Nanobody variants against a probable Deinococcus 2-phosphosulfolactate phosphatase

A proline in a surface loop marked the site where a 121-residue nanobody was modelled on its target, a probable 2-phosphosulfolactate phosphatase from Deinococcus. Every structure and outcome below reflects a computed view of the interface, not a laboratory measurement.

Target sequence: MKLRVDLLPHGNYSDTVLVIDVLRATTTAVTYLERGAESLLLTSSPDVALSLKWQPGVHDDAGEAVRNEQYLLGGERGGLAIPGFDFGNSPQEASQQNFTGKTIIMNTTNGTAAAHIAAQSGSRVLLASLTNAHAAARRAKALAVEEIAIVCAGTDGRVGLEDVYAAGVIAEYLLALGELSVDDGARIALTLRRSAGNPLEALSSSQHGQTLEKLGLGEDVRYAAQVSESTLVPVMSEVQDIEGALRFVAAT

Starting nanobody: QVQLVESGGGSVQAGGSLRLSCAASGVTSSITGMGWFRQAPGKQREFVAAIRVLDGETYYADSVKGRFTITRDNAKNTMYLQMDSLKPEDTAVYYCNAQTKLPSGWNEHYWGQGTQVTVSS

Computed backbone of the complex, before any changes:
């Protein structure tokens, strides 16, 4: 079995993929499910997300369009909430809420795009972060037939130190579970993991971590640096019934 | 509480222009974003444009990009939508939206009553 790490989401994938956007999209996705969300919808655009707020073809007794009360919109551009959304993309804020009975519709700058790229060629897509790193590694090992791909979202088309560090942590767990042949991307991620400081130091020193601090979102960096506190893994559902969206559900 | 009042709607021929205004009042210091949505008869409410208060970043639906311009006067808490090169498919009721962020992280949304825009061929 092969372990591949893509530092940016440019490949094609046909087996099992772990998508990483540790600051913040995939960390937030895990947190939504931890807080009771039934499913996630990772959307291709803010327009797709906003359109789902109203149920197509469903009207109340007065003939007015009905909002889908089960849907909450979470997402960001430039680190801050998209206007019209119910939430930004803060996992720390999400950790303080109860999402029981809700589906969270997500759109983010990099992470949701990476998930759509990962899914294009019929792969099994999982969402991974530091917070679910051990559980994500175990689930990927159980599902993969020939290849596990760790796919880093990056930041605006550039490699993110924080994502590669998280990929290194997950790669270490995967190697502990059994023999894998590794590519050069995996060797880079493992080398970074071994040479970097603790998780908080790695995330805080990244360009994206520093940007979040400047925006007053430093608690999200500290939250994302927690390793293997969650056993929940967002897994792409076999049921995909919404154009421009990918449905994810919890696995333990 | 935030109250929103739209104005500037009306009828125009295709290719014409209109400027919508949305004045916000009440607890306006808590507004983090404002935007425009529209609803044509028998259709879903759709996103048109939005502006973020903190940094002035703007967002547009693909259908209006390059034709519509959203701006905001921070001092007056008033948002504008300049609509140029209008088409019959732009005919709708246009709703102003404002959002505030609660300490919990939730965004609370406020809506105006809507203003009619009609574009004749």
């Amino acid at each position: 079995m092969k372990l591949r790490v893509d530092l940016l989401p440019h490949g094609n994938y046909s087996d099992t993929v772990l998508v990483i956007d540790v600051l913040r999209a995939t960390t937030t996705a895990v947190t939504y499910l931890e807080r009771g969300a039934e499913s996630l919808l990772l959307t291709s655009s803010p327009d797709v997300a906003l359109s789902l707020k109203w149920q197509p073809g469903v009207h109340d007794d007065a003939g007015e369009a009905v909002r889908n009360e089960q849907y909450l919109l979470g997402g960001e551009r430039g680190g801050l909430a998209i206007p019209g959304f119910d939430f930004g993309n803060s996992p720390q804020e999400a950790s303080q809420q109860n999402f029981t009975g809700k589906t969270i519709i997500m759109n983010t700058t990099n992470g949701t795009a990476a998930a759509h790229i990962a899914a294009q060629s019929g792969s099994r897509v999982l969402l991974a972060s530091l917070t679910n790193a051990h559980a994500a590694a175990r689930r990927a090992k159980a599902l993969a037939v020939e290849e596990i791909a760790i796919v880093c979202a990056g930041t605006d088309g550039r490699v993110g130190l924080e994502d590669v560090y998280a990929a290194g942590v997950i790669a270490e767990y995967l190697l502990a579970l059994g023999e894998l042949s590794v590519d050069d991307g995996a060797r880079i991620a493992l080398t970074l993991r071994r040479s970097a400081g603790n998780p908080l130091e790695a995330l805080s020193s990244s360009q994206h971590g520093q940007t979040l601090e400047k925006l007053g979102l430093g608690e999200d960096v500290r939250y994302a640096a927690q390793v293997s506190e969650s056993t929940l893994v967002p897994v792409m559902s076999e049921v995909q019934d919404i154009e421009g969206a990918l449905r994810f559900v919890a696995a333990t | 509480q935030v109250q929103l009042v739209e104005s500037g709607g009306g009828s125009v021929q295709a290719g014409g222009s209109l400027r919508l205004s949305c004045a916000a009042s009440g607890v306006t210091s808590s507004i983090t974003g404002m935007g425009w949505f529209r609803q044509a008869p028998g259709k879903q409410r759709e996103f048109v444009a939005a502006i973020r208060v903190l940094d002035g970043e703007t967002y547009y639906a693909d259908s209006v990009k390059g034709r519509f311009t959203i701006t905001r006067d921070n001092a007056k808490n008033t948002m504008y939508l300049q609509m140029d090169s209008l088409k019959p498919e732009d005919t709708a009721v246009y709703y102003c939206n404002a959002q505030t962020k609660l300490p919990s992280g939730w965004n609370e949304h406020y809506w105006g009553q809507g203003t009619q825009v009609t574009v004749s061929s």

Residues were numbered sequentially along each chain, not by an antibody scheme. The proline, target P83, initially lay against binder A50 and Y59 of CDR2 and Q99 of CDR3. Other CDR3 residues followed target G84 to F87 and reached E93 and Q97, while the framework covered target L50 and W54.

Mutant 1. When R52E and K101R were introduced into the starting design, predicted binding declined sharply. In CDR2, R52 had hydrogen-bonded to the backbone of target R77 and L80, and in CDR3, K101 had formed a salt bridge with target E93. The mutant could not be placed reliably on the target. Glutamate cannot donate hydrogen bonds as arginine does, which made R52E the likelier cause, although neither change was tested alone. The starting design remained the running best.

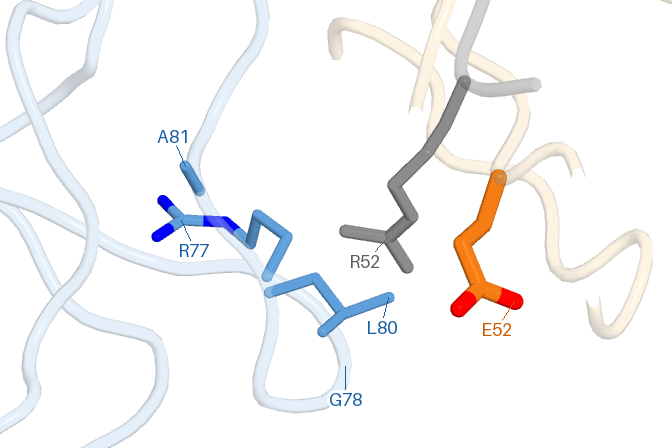
R52E near target R77, L80 and A81, with the old side chain in gray, the new one in orange and target residues in blue. Each close-up shows one of several predicted models, with close polar atoms joined by dashes; the text counts only contacts that most of the models share.

Mutant 2. The variant with S104T and N107F, both in CDR3, was predicted to bind better and became the running best. T104 kept the backbone hydrogen bond to target Q97. F107 gave up the asparagine's hydrogen bond to the backbone of target F85, but retained the main-chain pairing with D86 and added packing against A81 and F87. Binder F47 also gained contact with target D47. An aromatic ring plausibly suited the nonpolar patch at A81 and F87, though its share of the gain was not isolated.

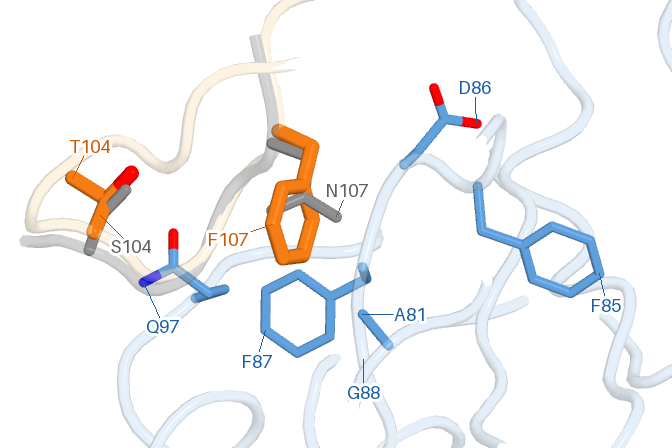
N107F and S104T with target A81, F85, D86, F87 and Q97.

Mutant 3. Given T104V and F107I, computed binding dropped. V104 kept the backbone bond to target Q97 and added packing on Q96 and Q97, while I107 touched the same residues as the phenylalanine. Elsewhere, binder F47 lost target D47 and binder W106 lost target F99. The local contacts did not explain the decline, and the changes were discarded.

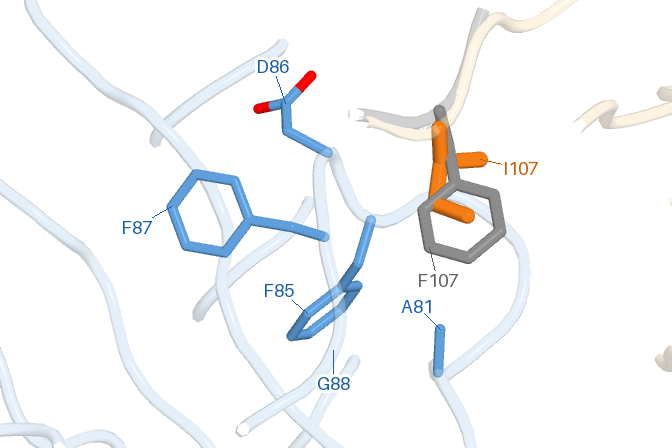
F107I beside target A81, D86 and F87.

Mutant 4. Carrying F107G, the binder was expected to attach far less firmly. Glycine removed the ring that had rested on target A81, D86 and F87, and no dependable complex emerged. This single change suggested that the position needed a side chain, either to fill the patch or to steady the backbone paired with D86. F107 was retained.

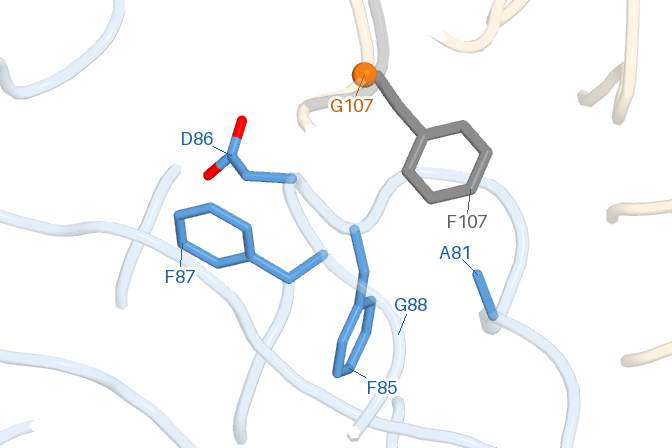
F107G beside target A81, D86 and F87.

Mutant 5. Q99V with G105Y, both in CDR3, appeared strongly detrimental to predicted binding. Binder Q99 had lain against target P83 and bonded to the backbone of G84, whereas the shorter valine only grazed G84 and F85. Y105 pressed on target F87, E93 and Q97, where glycine had made little contact. The binder shifted, losing the bond from T104 to target Q97 and the contact of W106 with target F99. The tyrosine may have displaced its neighbours, and neither change was kept.

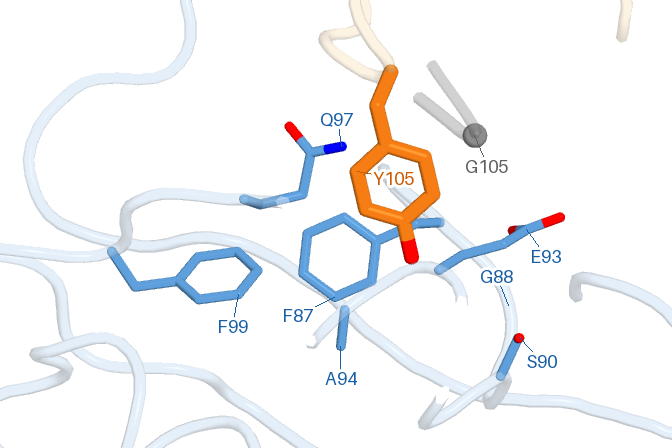
G105Y among target F87, E93, Q97 and F99.

Mutant 6. L54K with F107M registered as roughly neutral for predicted affinity. In CDR2, leucine had only brushed target L80, and lysine likewise brushed L80 and L215. M107 preserved the main-chain bond to target D86 and packed against F85 and D86, giving up A81 and F87. A flexible hydrophobic side chain therefore seemed a workable substitute for the ring, but the running best stayed unchanged.

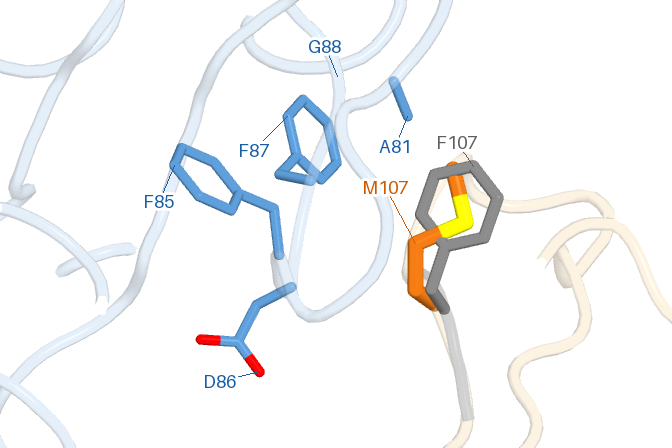
F107M with target A81, F85, D86 and F87.

Mutant 7. When D55W, N97V and G105A were introduced, modelled binding declined steeply. The original residues had made only light contact: D55 in CDR2 with target L80, N97 in CDR3 with target G84, and G105 with target D86, F87 and E93. The mutant had no trustworthy placement and was dropped. Such faint contacts did not account for the loss, which may have come from crowding or altered loop shape.

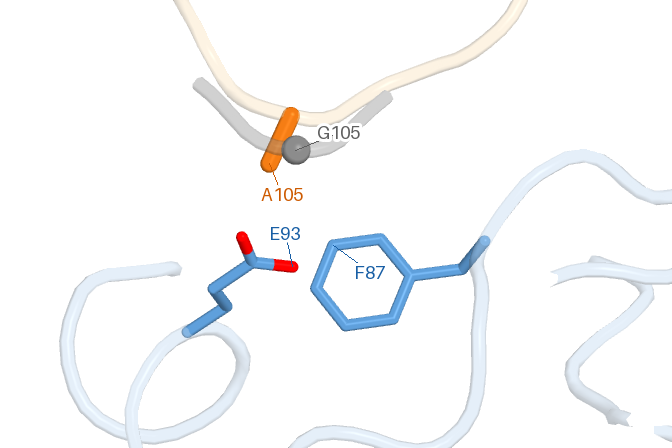
G105A near target F87 and E93.

Mutant 8. The variant with R52Y and D55I, both in CDR2, was predicted to bind far worse. R52 had bonded to the backbone of target R77 and leaned on L80, which binder D55 also skimmed. No convincing bound arrangement was found. A rigid tyrosine may have been unable to reproduce the arginine's backbone bond, but its effect could not be separated from that of D55I. Both were rejected.

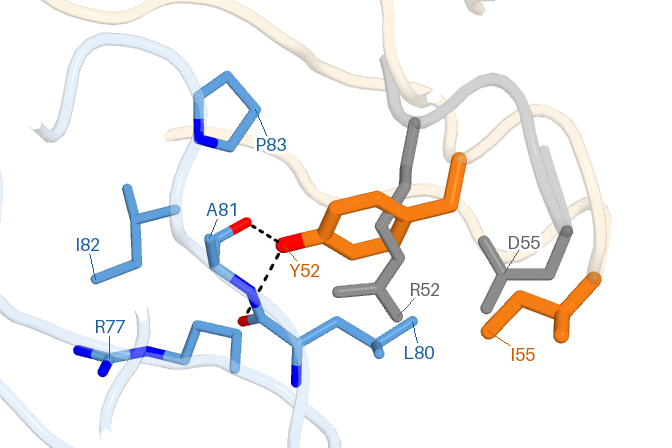
R52Y and D55I with target R77, L80, A81 and P83.

Mutant 9. Given R52Q, Q99M and E108Q, computed binding rose, and all three changes were carried forward. Q52 exchanged the bond to target R77 for one to the backbone of A81, and it packed against P83. M99 lost the bond to target G84 but covered A81 and P83, a nonpolar surface that plausibly suited methionine. Position 108 in CDR3 made no lasting contact before or after. Binder Y59 gained target P46 and I82, and binder K65 formed a salt bridge with target D47, while binder F37 and F47 lost target L50 and D47, respectively.

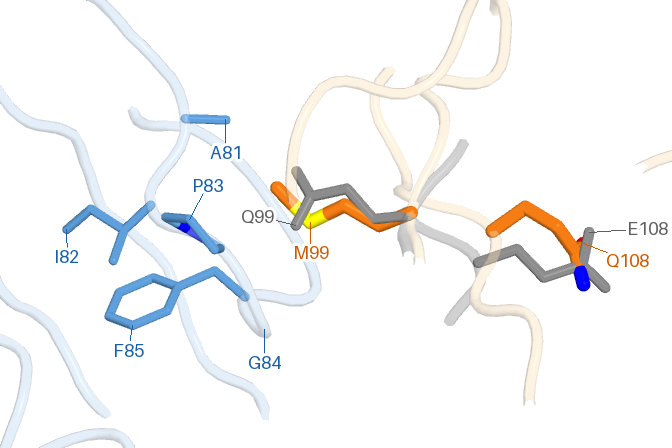
Q99M and E108Q with target A81 through F85.

Mutant 10. Carrying I51R in CDR2, the binder was expected to attach less firmly. Isoleucine and arginine each made only glancing contact with target P83, so the interface offered no explanation. This position usually faces the nanobody's own core, where a charge could have unsettled CDR2. I51 was kept.

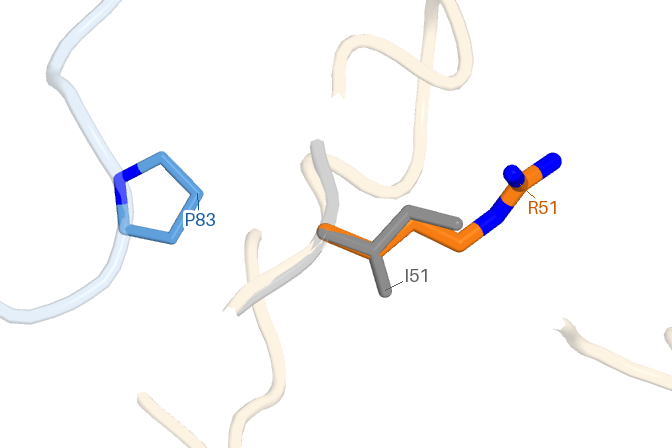
I51R near target P83.

Mutant 11. M99Q with T104N appeared highly detrimental to modelled binding. M99 had covered target A81 and P83, and the backbone of T104 had bonded to target Q97. The mutant's position on the target was uncertain, and it was set aside. Glutamine had served at binder position 99 in earlier designs, so either it fitted poorly alongside Q52 or the asparagine contributed by disturbing CDR3; neither possibility was established.

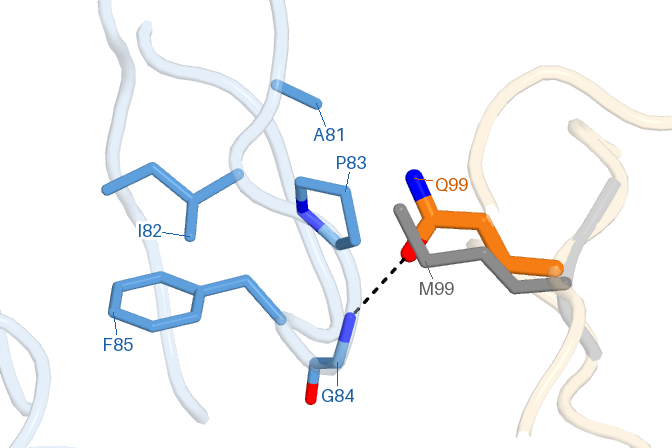
M99Q beside target A81, P83 and G84.

Mutant 12. G33R with F107Y registered as a large loss of predicted affinity. G33 in CDR1 had sat at the edge of target P83, and F107 had rested on target A81, D86 and F87. No reliable pose was obtained. Arginine may have crowded the proline, or the added hydroxyl may have suited the nonpolar patch poorly. Neither change was adopted.

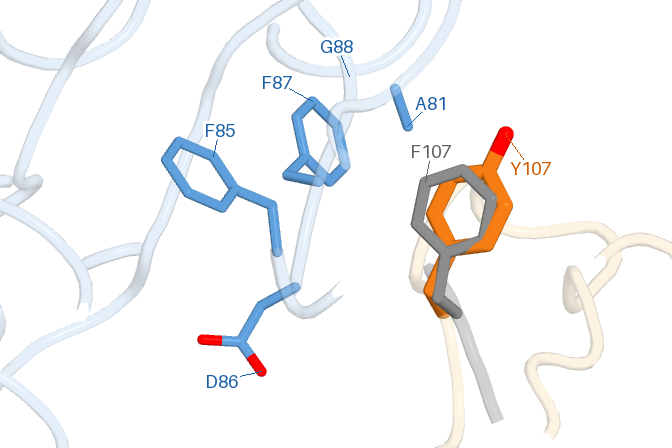
F107Y with target A81, D86 and F87.

Mutant 13. When I51F and Q52M were introduced, predicted binding declined markedly. F51 lost the faint contact with target P83. M52 packed against target L80 and P83 but lacked the glutamine's hydrogen bond to the A81 backbone. Binder M99 also lost target A81, although F107 gained target G88. The missing bond and the extra bulk within CDR2 were both plausible causes, and the running best stood.

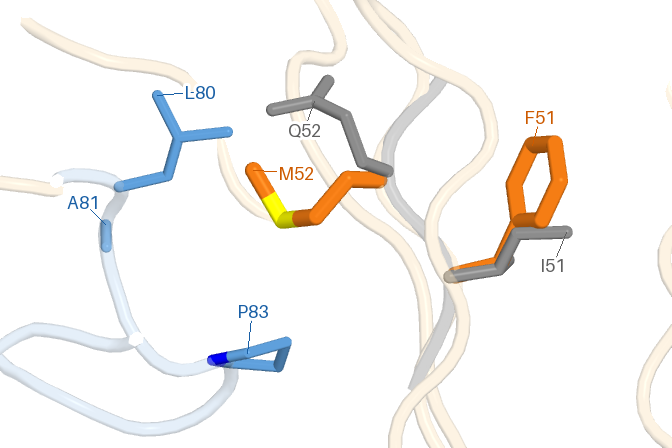
Q52M and I51F with target L80, A81 and P83, the old binder laid onto the new pose.

Mutant 14. The T32V variant was predicted to bind better and became the running best. In CDR1, threonine had made no consistent contact, whereas valine lightly touched target A81. Binder D55 now packed against target L80, and F107 against target G88. Replacing a hydroxyl with a methyl added little direct contact, so the gain may have come from better seating of the neighbouring loops.

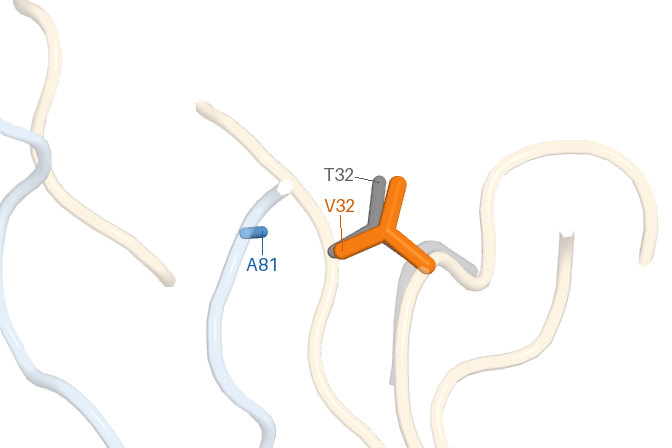
T32V near target A81.

Mutant 15. Given L54I and K101P, computed binding rose, and both changes were kept. Binder I54 lay against target L80, as the leucine by then did. K101 had retained only marginal contact with target E93, and proline made no steady contact. Binder W106 lost target F99, and F107 lost target G88. The contacts did not explain the gain, though proline may have stiffened CDR3 in a favorable shape.

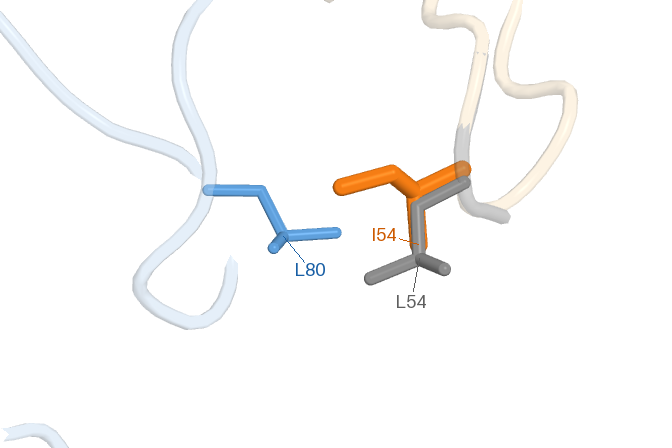
L54I beside target L80.

Mutant 16. Carrying G33L, Q52M and G105N, the binder was expected to attach far less firmly. Q52 had contacted target L80 and P83 and bonded to the A81 backbone. G33 had skirted target P83, and G105 target D86 to G88 and E93. The complex could not be modelled with confidence, and the changes were dropped. Loss of the glutamine's bond or crowding at either glycine could have been responsible.

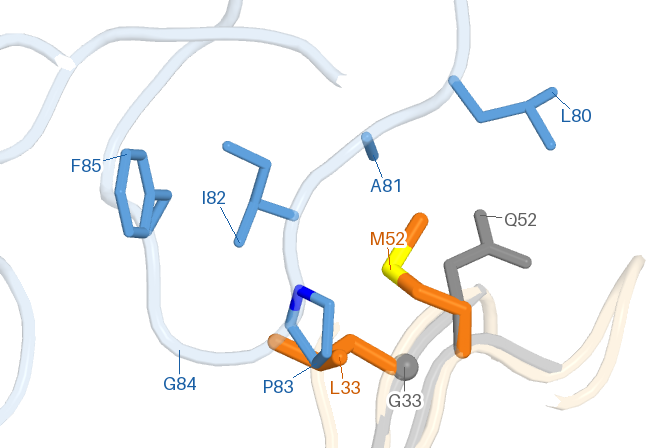
Q52M and G33L with target L80 through F85, the variant laid onto the earlier design's pose.

Mutant 17. Y59R, M99L and G105D together appeared strongly detrimental to predicted binding. R59 kept the tyrosine's contacts with target P46 and D47, but lost I82 and P83 and brought a positive charge close to target R77. L99 held target P83 but lost G84. Unlike glycine, D105 packed against target F87, G88, S90 and E93 and hydrogen-bonded to the backbone from G88 to S90. Binder K65 regained its salt bridge with target D47, yet binder Y60 and W106 lost their bonds to target D47 and Q97, respectively. Repulsion and these losses probably outweighed the additions, and the mutant was rejected.

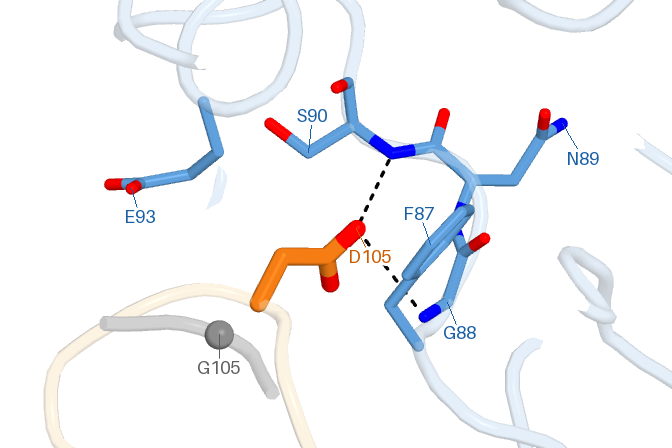
G105D among target F87, G88, N89, S90 and E93.

The best design overall was mutant 15, which carried T32V, R52Q, L54I, Q99M, K101P, S104T, N107F and E108Q. It was predicted to bind far better than the starting nanobody, with a confidently modelled interface.

Final sequence: QVQLVESGGGSVQAGGSLRLSCAASGVTSSIVGMGWFRQAPGKQREFVAAIQVIDGETYYADSVKGRFTITRDNAKNTMYLQMDSLKPEDTAVYYCNAMTPLPTGWFQHYWGQGTQVTVSS

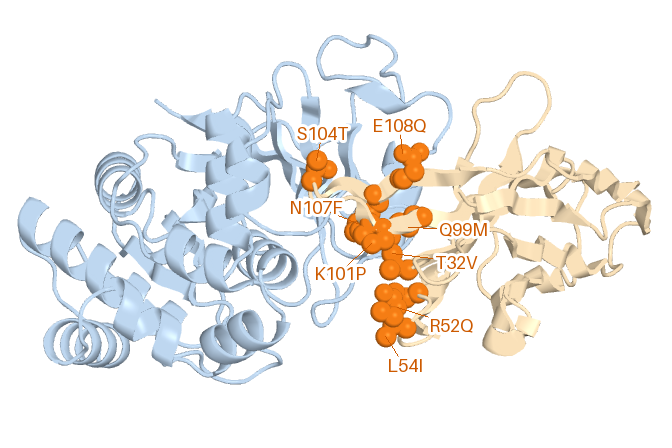
The final complex, with the target in pale blue, the binder in pale orange and the side chains that differ from the start as orange spheres.

The predictions favored a binder that covered the target loop from L80 to F87 with mostly nonpolar side chains while hydrogen-bonding to its backbone. Around target P83, this meant binder A50, an aromatic Y59, a flexible hydrophobic M99 and a hydrogen-bond donor at position 52, where glutamine reached the backbone of target A81. Position 107 favored phenylalanine, with methionine apparently tolerated, and its main chain paired with target D86. Binder W106 and H109, never varied, held the stretch from target G84 to F87, with W106 also reaching L72 and Q97. At the margins, valine was preferred to threonine at position 32, binder I54 and D55 met target L80, and framework aromatics covered target L50 and W54.

The predictions disfavored glycine at binder position 107 and arginine at 51, each tested alone. Less directly, combined changes argued against glutamate, tyrosine or methionine at 52, a positive charge at 59 near target R77, and replacement of G33 or G105. Added contacts did not ensure better predicted binding when established ones were lost.